The target was a YokE-like PH domain-containing protein from Lachnospiraceae.

Target sequence: MLTYEKVFNLSTDKKRNLVNTALANGIGSTYLETFMSEAKSTSTINFPKLKAVITNNYYCYYGSFKKAICIVPIADIVNVYSSNMFFNKYDYEQKGIVVETREGTKLYTARVSRNYKKDDYNEALNILIKRCLFNEGNLIA

Starting nanobody: QVQLVESGGGLVQAGGSLRLSCAASGSISSVILMGWYRQAPGKQRELVAAILSDGEIVYADSVKGRFTLSRDNAKNTVYLQMNSLKPEDTAVYYCNVRGSRMYWGQGTQVTVSS

Here is the predicted structure of the unmutated complex.
């Protein structure tokens, strides 16, 4: 079983259905084949407690609102931060990694207990922040 | 609300130096990153240097060894020391402060003549 399948509690039988789950409830289903290929690389970083995977080109996470596996190209990410506000509401019990896309969409990922103190949360956060620093661009003047 | 005041730009000959500063004021208690971007005419805005909240500094490859970013936490100010300037460094330099909101300075022109 591939490591990302353990992250998302997928059986081998379910990996063929990853596309259908993403299409029905998530985002980024068109990136599935490329993500699955990259996810086999030793450079891929798995965060099972965060239900997230970072590959060379993709951030894959469990979208708890959508209840689906979602795949975002890292090249489309323009801002990343930790927050306890989801959908404009303060959450007293949880925090998560917010990912803003080039189109202005906010994606709420890696949700954990508000008092979560494990190093993997900050590791994932810092990786995504550093990756998106080089994605900043403007329209040609 | 956060306000950014940039200074230190100007005209300099190739091989020269400039020091940019960016002072942040207002409510900045949750800053994740402070840094500098630049944009040359006809090009996309690109990272120059950034300092993360844990003190780690990231530089663009094109400026490594020539530019030094530093931070004065007491003054909420970042400085960009730019040495061995090249005509290719000519751009508008923007201060950037990030948290749950993204703040940009007005930009300061740096012009490096050959």
């Amino acid at each position: 079983m591939l490591t990302y399948e353990k992250v998302f509690n997928l059986s081998t039988d379910k990996k063929r259905n990853l596309v259908n789950t993403a299409l029905a409830n998530g985002i980024g289903s068109t990136y599935l084949e490329t993500f699955m290929s990259e996810a086999k690389s030793t450079s891929t970083i798995n965060f099972p407690k965060l239900k997230a995977v970072i590959t060379n080109n993709y951030y894959c996470y469990y979208g708890s609102f959508k209840k689906a596996i979602c795949i975002v190209p890292i090249a489309d990410i323009v801002n990343v931060y930790s927050s306890n506000m989801f959908f404009n509401k303060y959450d007293y019990e949880q925090k998560g990694i917010v990912v803003e896309t080039r189109e202005g969409t906010k994606l709420y990922t890696a949700r954990v207990s508000r008092n979560y103190k494990k190093d993997d949360y900050n590791e994932a956060l810092n990786i995504l922040i550093k990756r998106c620093l080089f994605n900043e661009g403007n329209l040609i003047a | 609300q956060v306000q950014l005041v940039e200074s230190g730009g100007g005209l300099v000959q190739a091989g020269g130096s400039l020091r940019l500063s960016c002072a942040a004021s207002g409510s900045i208690s949750s800053v994740i990153l402070m840094g500098w971007y630049r944009q040359a005419p006809g090009k996309q805005r690109e990272l120059v240097a950034a300092i993360l909240s844990d003190g780690e500094i990231v530089y663009a490859d094109s400026v490594k060894g020539r530019f030094t970013l530093s931070r004065d936490n007491a003054k909420n100010t970042v400085y960009l020391q730019m040495n061995s300037l090249k005509p290719e460094d000519t751009a508008v330099y923007y201060c950037n402060v990030r948290g749950s909101r993204m703040y940009w300075g007005q930009g300061t022109q740096v012009t490096v003549s050959s």

Every structure and binding outcome described here was computed rather than measured.

## Mutant 1: position 59

The nanobody's CDR2 was changed from Y to V at position 59, where the tyrosine only grazed target F134. Predicted binding stayed about where it was. Valine made no lasting contact, suggesting that this position contributed little, and the starting design remained the incumbent, the best so far.

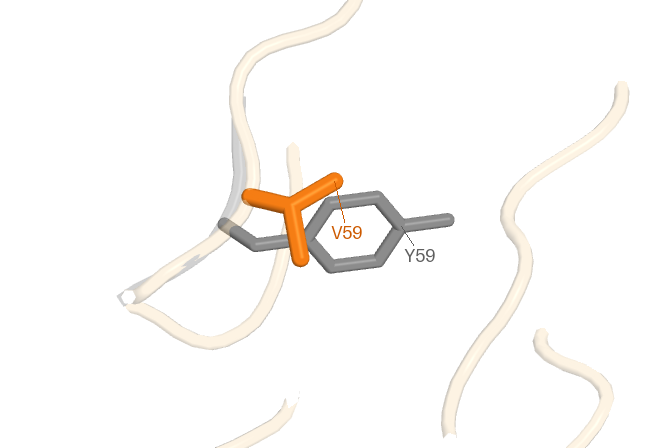
Y to V at position 59, with the old side chain gray and the new orange; target residues, blue elsewhere, are too distant to appear. Only one of the repeated predictions is pictured each time, with dashes for its possible hydrogen bonds; only those that persist from model to model count as bonds in the text.

## Mutant 2: position 32

In CDR1, I to T at position 32 replaced a side chain resting against target Y81 and I129. According to the model, this likely enhanced binding. Threonine kept the I129 contact, and its smaller, partly polar side chain may have better suited a site beside a target strand. This mutant became the incumbent.

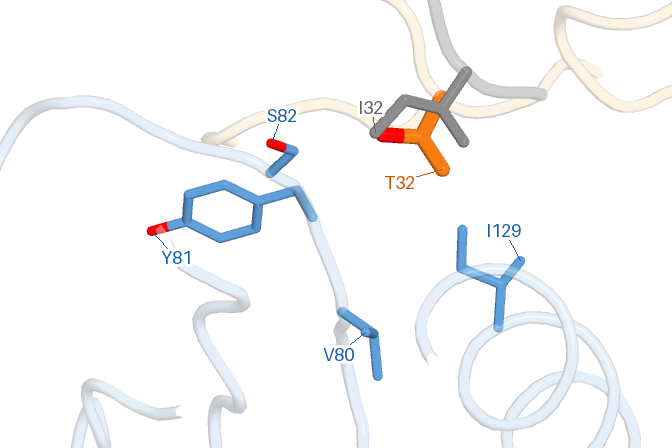
I to T at position 32, beside target V80, Y81, S82 and I129.

## Mutant 3: positions 33 and 99

L to A at position 33 shortened a side chain touching target L133, while G to A at position 99 altered a residue whose backbone hydrogen-bonded to target N79. The pair made for a better predicted binder and was kept. A33 only brushed target I129 and L133, and A99 retained the backbone bond. Binder T32 now reached target Y81, and binder R98 reached target L133. Trimming the leucine may have made room for its neighbors, although neither substitution was tested alone.

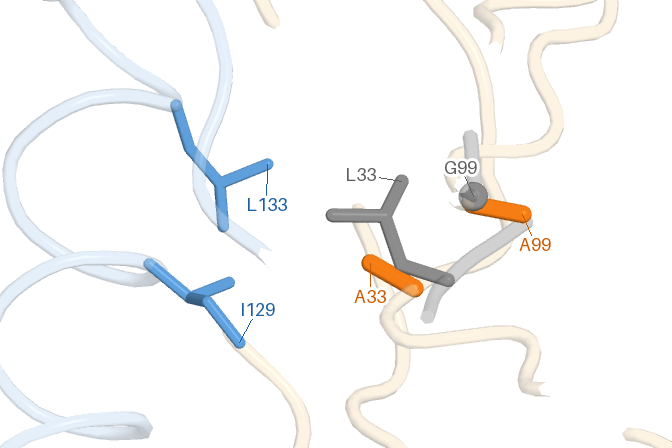
L to A at position 33 and G to A at position 99, with target I129 and L133.

## Mutant 4: positions 98 and 102

CDR3 received R to F at position 98 and M to V at position 102. The arginine had touched target L133 and hydrogen-bonded to the V78 backbone; the methionine had lain against target N79. Predicted binding got better, and both were carried forward.

F98 nestled among target I129, C132, L133 and N138, while V102 still met target N79. Binder T32 left target Y81 for V80 and L125, hydrogen-bonding to the V80 backbone. An aromatic ring plausibly suited the largely nonpolar helix face better than a charged group, but the gain belonged to the pair.

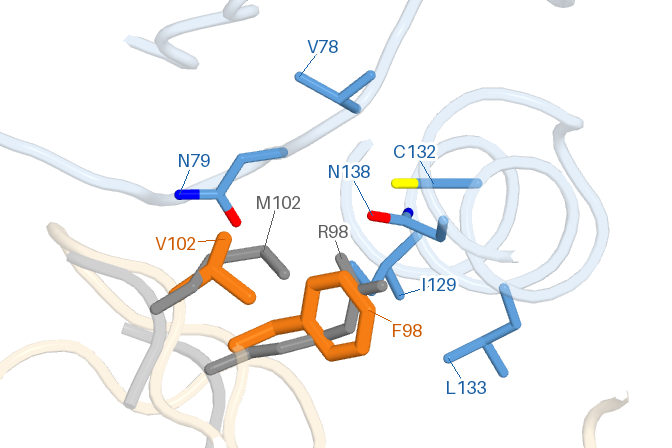
R to F at position 98 and M to V at position 102, with target N79, I129, C132, L133 and N138.

## Mutant 5: positions 32 and 98

T to I at position 32 was combined with F to L at position 98. Threonine had contacted target V80, L125 and I129, and phenylalanine target I129, C132, L133 and N138. The model indicated greatly diminished binding, so the incumbent stood. The mutant could not be placed reliably. Losing both a hydrogen-bonding hydroxyl and a broad ring was a possible cause.

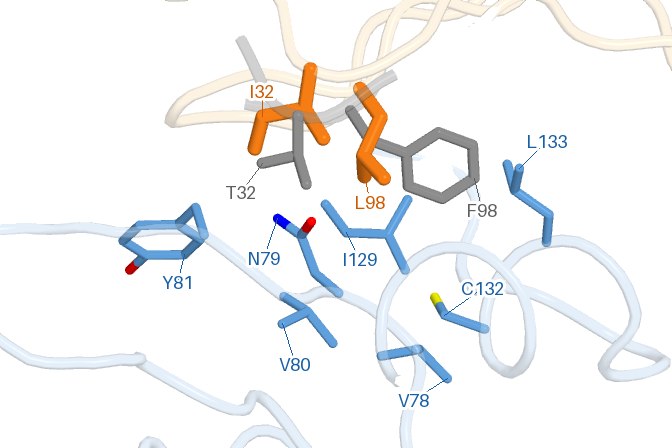
T to I at position 32 and F to L at position 98, with target V80, I129, C132 and L133.

## Mutant 6: positions 50 and 58

A to S at position 50 and V to Y at position 58 changed residues lying against target L133; the valine also touched target K130 and F134. They made for a far worse predicted binder and were discarded. No dependable arrangement emerged. Added polarity or bulk may have been poorly tolerated on this hydrophobic patch.

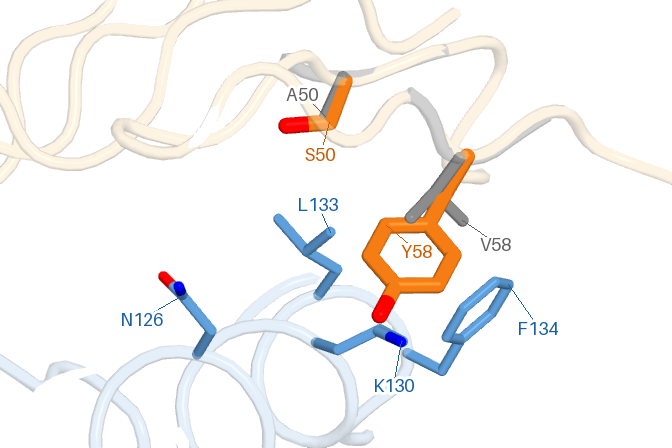
A to S at position 50 and V to Y at position 58, overlaid on the earlier pose beside target K130, L133 and F134.

## Mutant 7: positions 100 and 102

S to D at position 100 and V to Y at position 102 replaced residues touching target Y81 and N79, respectively. Modelled binding got much worse, and neither was kept. The nanobody shifted, with Y102 meeting target V78 and E136 and hydrogen-bonding to the C132 backbone. D100 made only glancing contacts, and binder T32 lost its packing against target V80 and L125. The bulky tyrosine may have gained its contacts at the expense of the overall fit.

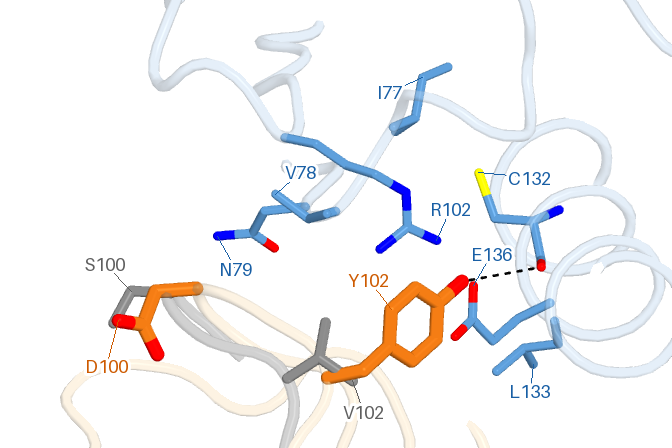
S to D at position 100 and V to Y at position 102, with the old binder overlaid on the new pose near target V78, N79, C132 and E136.

## Mutant 8: positions 30 and 98

S to K at position 30 replaced a hydrogen-bond partner of the target S82 backbone, and F to Y at position 98 added a hydroxyl to the ring among target I129, C132, L133 and N138. By the model's account, this likely diminished binding, and the incumbent held. K30 found no stable partner. Y98 touched target N79, I129 and L133, but no longer C132 or N138. Either the lost serine bond or the more polar ring could have been responsible.

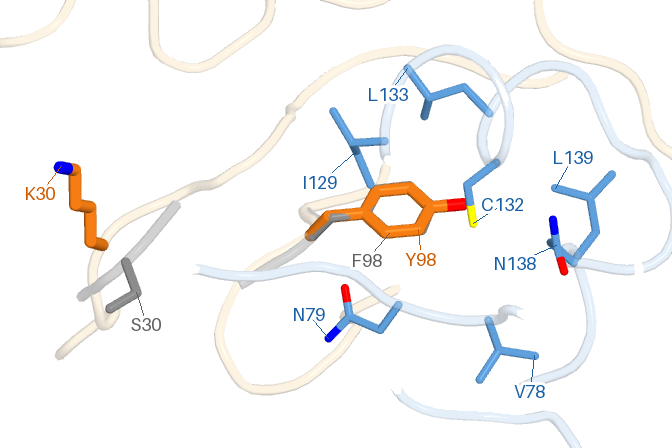
S to K at position 30 and F to Y at position 98, with target N79, I129, C132, L133 and N138.

## Mutant 9: positions 54 and 100

D to S at position 54 accompanied S to E at position 100. The aspartate had touched and hydrogen-bonded to target N126, and the serine had rested on target Y81. The result was a better predicted binder, which became the incumbent.

S54 kept the hydrogen bond, while binder E100 only skimmed target N79, Y81 and K106. Binder E56 gained a hydrogen bond to target N126, and binder S30 and A33 settled against target Y81 and I129, respectively. Removing a negative charge near binder E56, or adding one near target K106, may have helped.

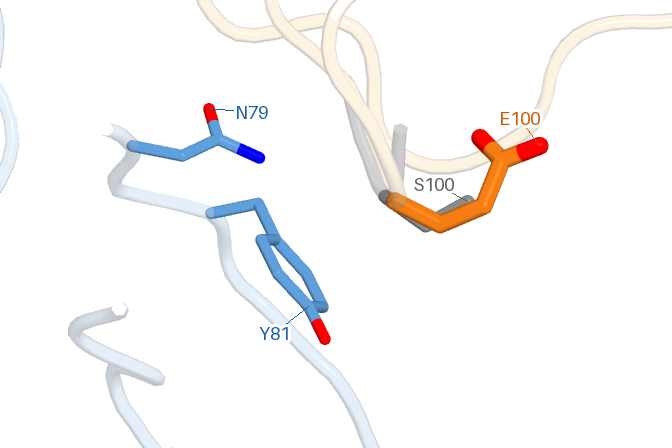
S to E at position 100, beside target N79 and Y81.

## Mutant 10: position 56

E to A at position 56 removed a side chain that lay against target K130, formed a salt bridge with it and hydrogen-bonded to target N126. Computed binding fell sharply, and the glutamate was retained. The mutant had no reliable placement, but this single substitution suggested that those interactions, beyond the reach of a methyl group, were central.

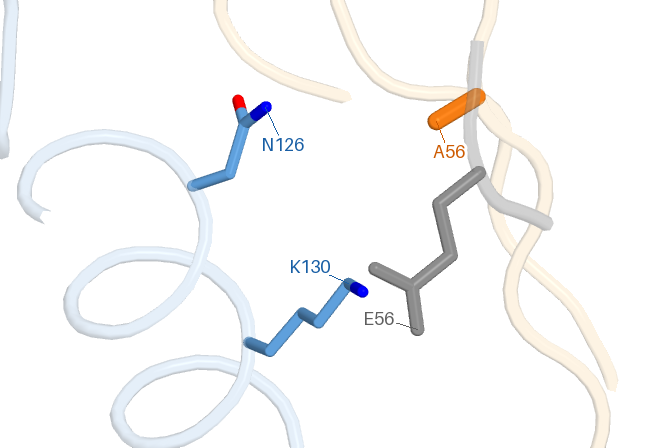
E to A at position 56, beside target N126 and K130.

## Mutant 11: positions 52 and 58

L to H at position 52 came with V to G at position 58. Leucine had covered target I129 and K130, and valine target K130, L133 and F134. The model pointed to far weaker binding, leaving the incumbent in place. It settled on no convincing complex. Polar histidine and glycine, which lacks a side chain, probably gave the helix too little nonpolar cover.

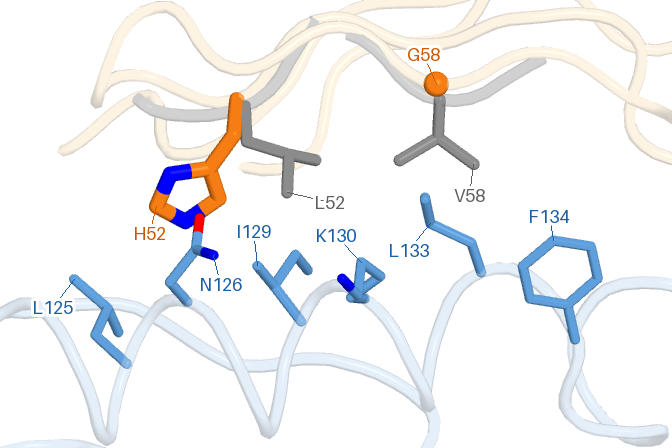
L to H at position 52 and V to G at position 58, overlaid on the earlier pose beside target I129, K130, L133 and F134.

## Mutant 12: position 52

L to I at position 52 reshaped the side chain lying on target I129 and K130. It made for a worse predicted binder and was dropped. Isoleucine kept those contacts and added target N126, but binder S54 lost its hydrogen bond to that residue, and binder R45 lost its bonds to the target backbone at N138 and L139. Branching closer to the main chain may have disturbed the fit despite the unchanged size.

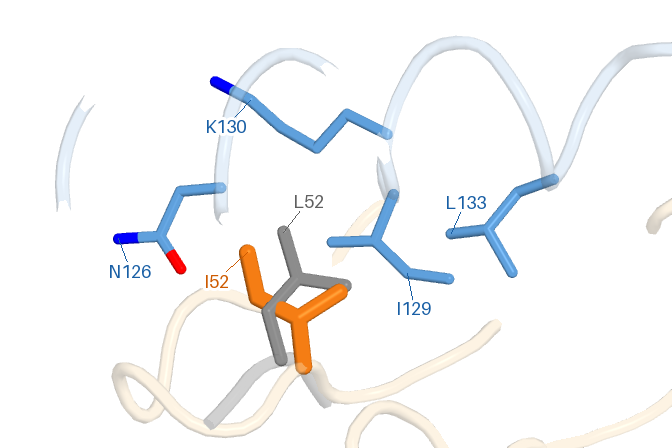
L to I at position 52, beside target N126, I129, K130 and L133.

## Mutant 13: positions 30 and 98

S to G at position 30 was paired with F to R at position 98. Serine had engaged target Y81 and S82, and phenylalanine target N79, I129, C132, L133 and N138. Predicted binding got worse, so neither was adopted. G30 had no persistent contact. R98 touched target L133 and regained its V78 backbone bond, while binder T32 lost target V80 and L125. The recovered bond apparently could not offset the combined losses.

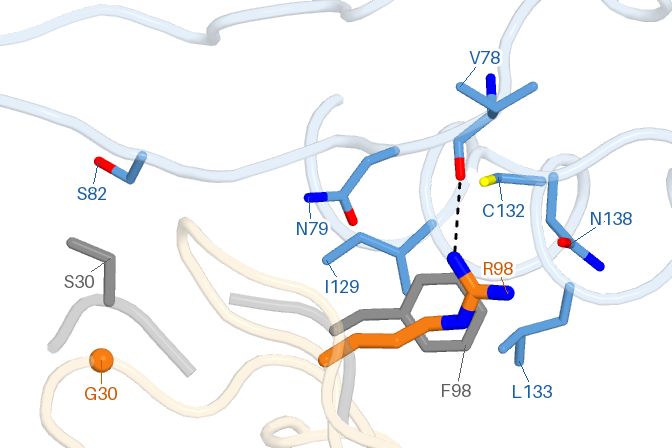
S to G at position 30 and F to R at position 98, with target V78, S82, I129, C132 and L133.

## Mutant 14: position 99

A to H at position 99 enlarged a residue that hydrogen-bonded to target N79 through its backbone. From what the model said, this likely diminished binding, and alanine stayed. The backbone bond survived, but binder S30 lost target Y81 and S82, and binder R45 lost its bond to target N138. The local contacts did not explain these distant changes.

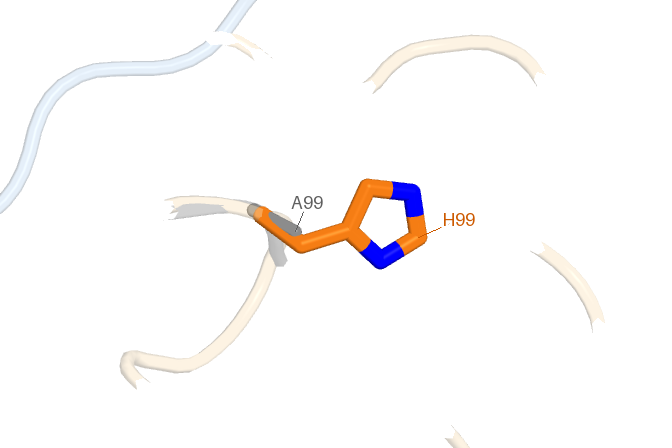
A to H at position 99, with no target residue near enough to draw.

## Mutant 15: positions 32 and 52

T to D at position 32 was combined with L to I at position 52. Threonine had engaged target V80, L125 and I129, and leucine target I129 and K130. This made for a much worse predicted binder, which was set aside. D32 touched target Y81 and I129 without the V80 hydrogen bond, while I52 again added target N126. Because isoleucine alone had cost less, aspartate probably added to the damage: its charged carboxylate cannot donate a hydrogen bond as threonine's hydroxyl can.

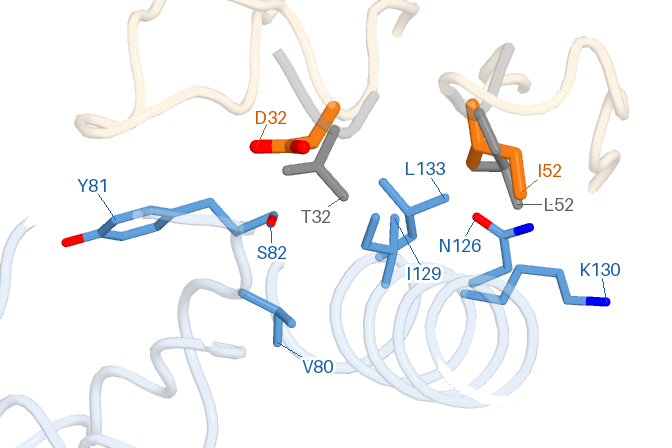
T to D at position 32 and L to I at position 52, with target V80, Y81, N126, I129 and K130.

## Mutant 16: valines at 30 and 100

S to V at position 30 and E to V at position 100 replaced a serine engaging target Y81 and S82 and a glutamate skimming target N79, Y81 and K106. Expected binding dropped steeply, and the incumbent remained. Both valines made only faint contacts, and binder T32 no longer rested on target V80 and L125. Nonpolar side chains may have been unsuited to these fairly polar surroundings.

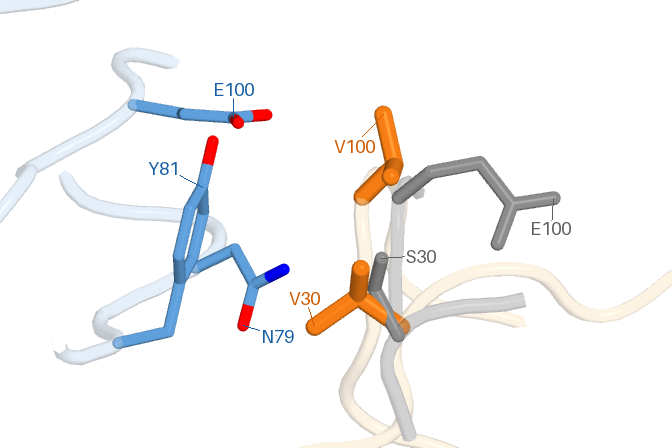
S to V at position 30 and E to V at position 100, with the old binder overlaid on the new pose near target N79, Y81 and E100.

## Mutant 17: arginines at 30 and 100

S to R at position 30 and E to R at position 100 replaced the same residues, beside target Y81 and S82 and near target N79, Y81 and K106, respectively. The model suggested greatly diminished binding, and both were rejected. R30 held no stable contact, R100 only brushed the target, and binder T32 again lost packing against target V80 and L125. The missing serine bond, added bulk or repulsion from target K106 could each have contributed.

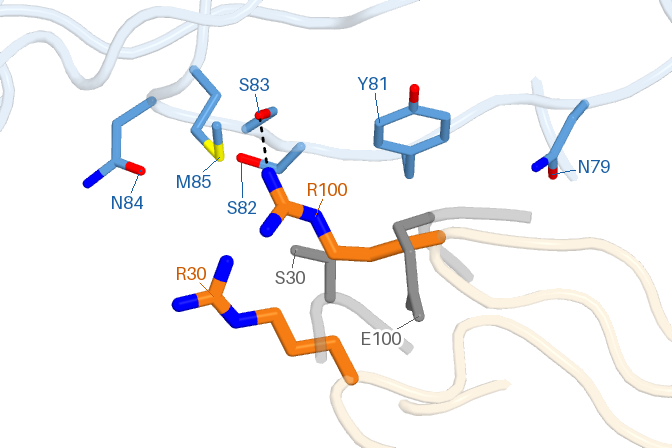
S to R at position 30 and E to R at position 100, with target N79, Y81 and S82 through M85.

## The resulting design

Mutant 9 was the best overall, with far better predicted binding than the start. It carried I to T at position 32, L to A at 33, D to S at 54, R to F at 98, G to A at 99, S to E at 100 and M to V at 102.

Final sequence: QVQLVESGGGLVQAGGSLRLSCAASGSISSVTAMGWYRQAPGKQRELVAAILSSGEIVYADSVKGRFTLSRDNAKNTVYLQMNSLKPEDTAVYYCNVFAERVYWGQGTQVTVSS

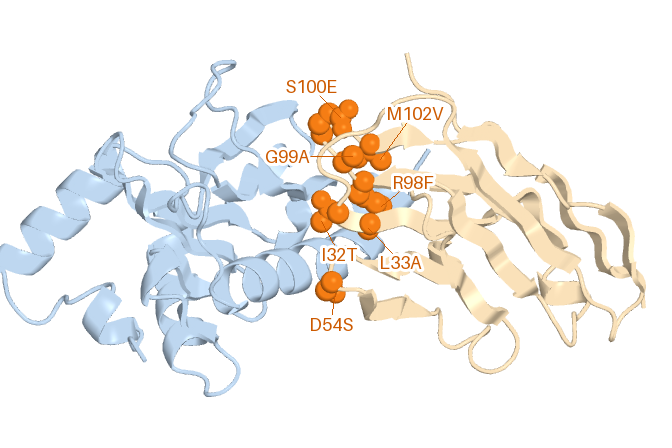
The final complex, with the target pale blue, the binder pale orange and the substituted side chains as orange spheres.

The predictions favored nonpolar cover for the target's helical face at I129, C132, L133 and F134. The binder supplied it with an aromatic F98, aliphatic L47, L52 and V58, and small A33 and A50.

Around that core, they favored an acidic binder E56 against target K130, and small hydroxyl-bearing residues at binder positions 30, 32 and 54, hydrogen-bonding to target S82, V80 and N126, respectively. Binder A99 and V102 met target N79, while framework Y37 and R45 bonded to the target backbone at L133, N138 and L139.

Single substitutions argued against alanine at binder position 56, isoleucine at 52 and histidine at 99. Paired substitutions argued, less specifically, against replacing binder S30, T32, V58 or F98, and against serine at 50, valine or arginine at 100, and tyrosine at 102.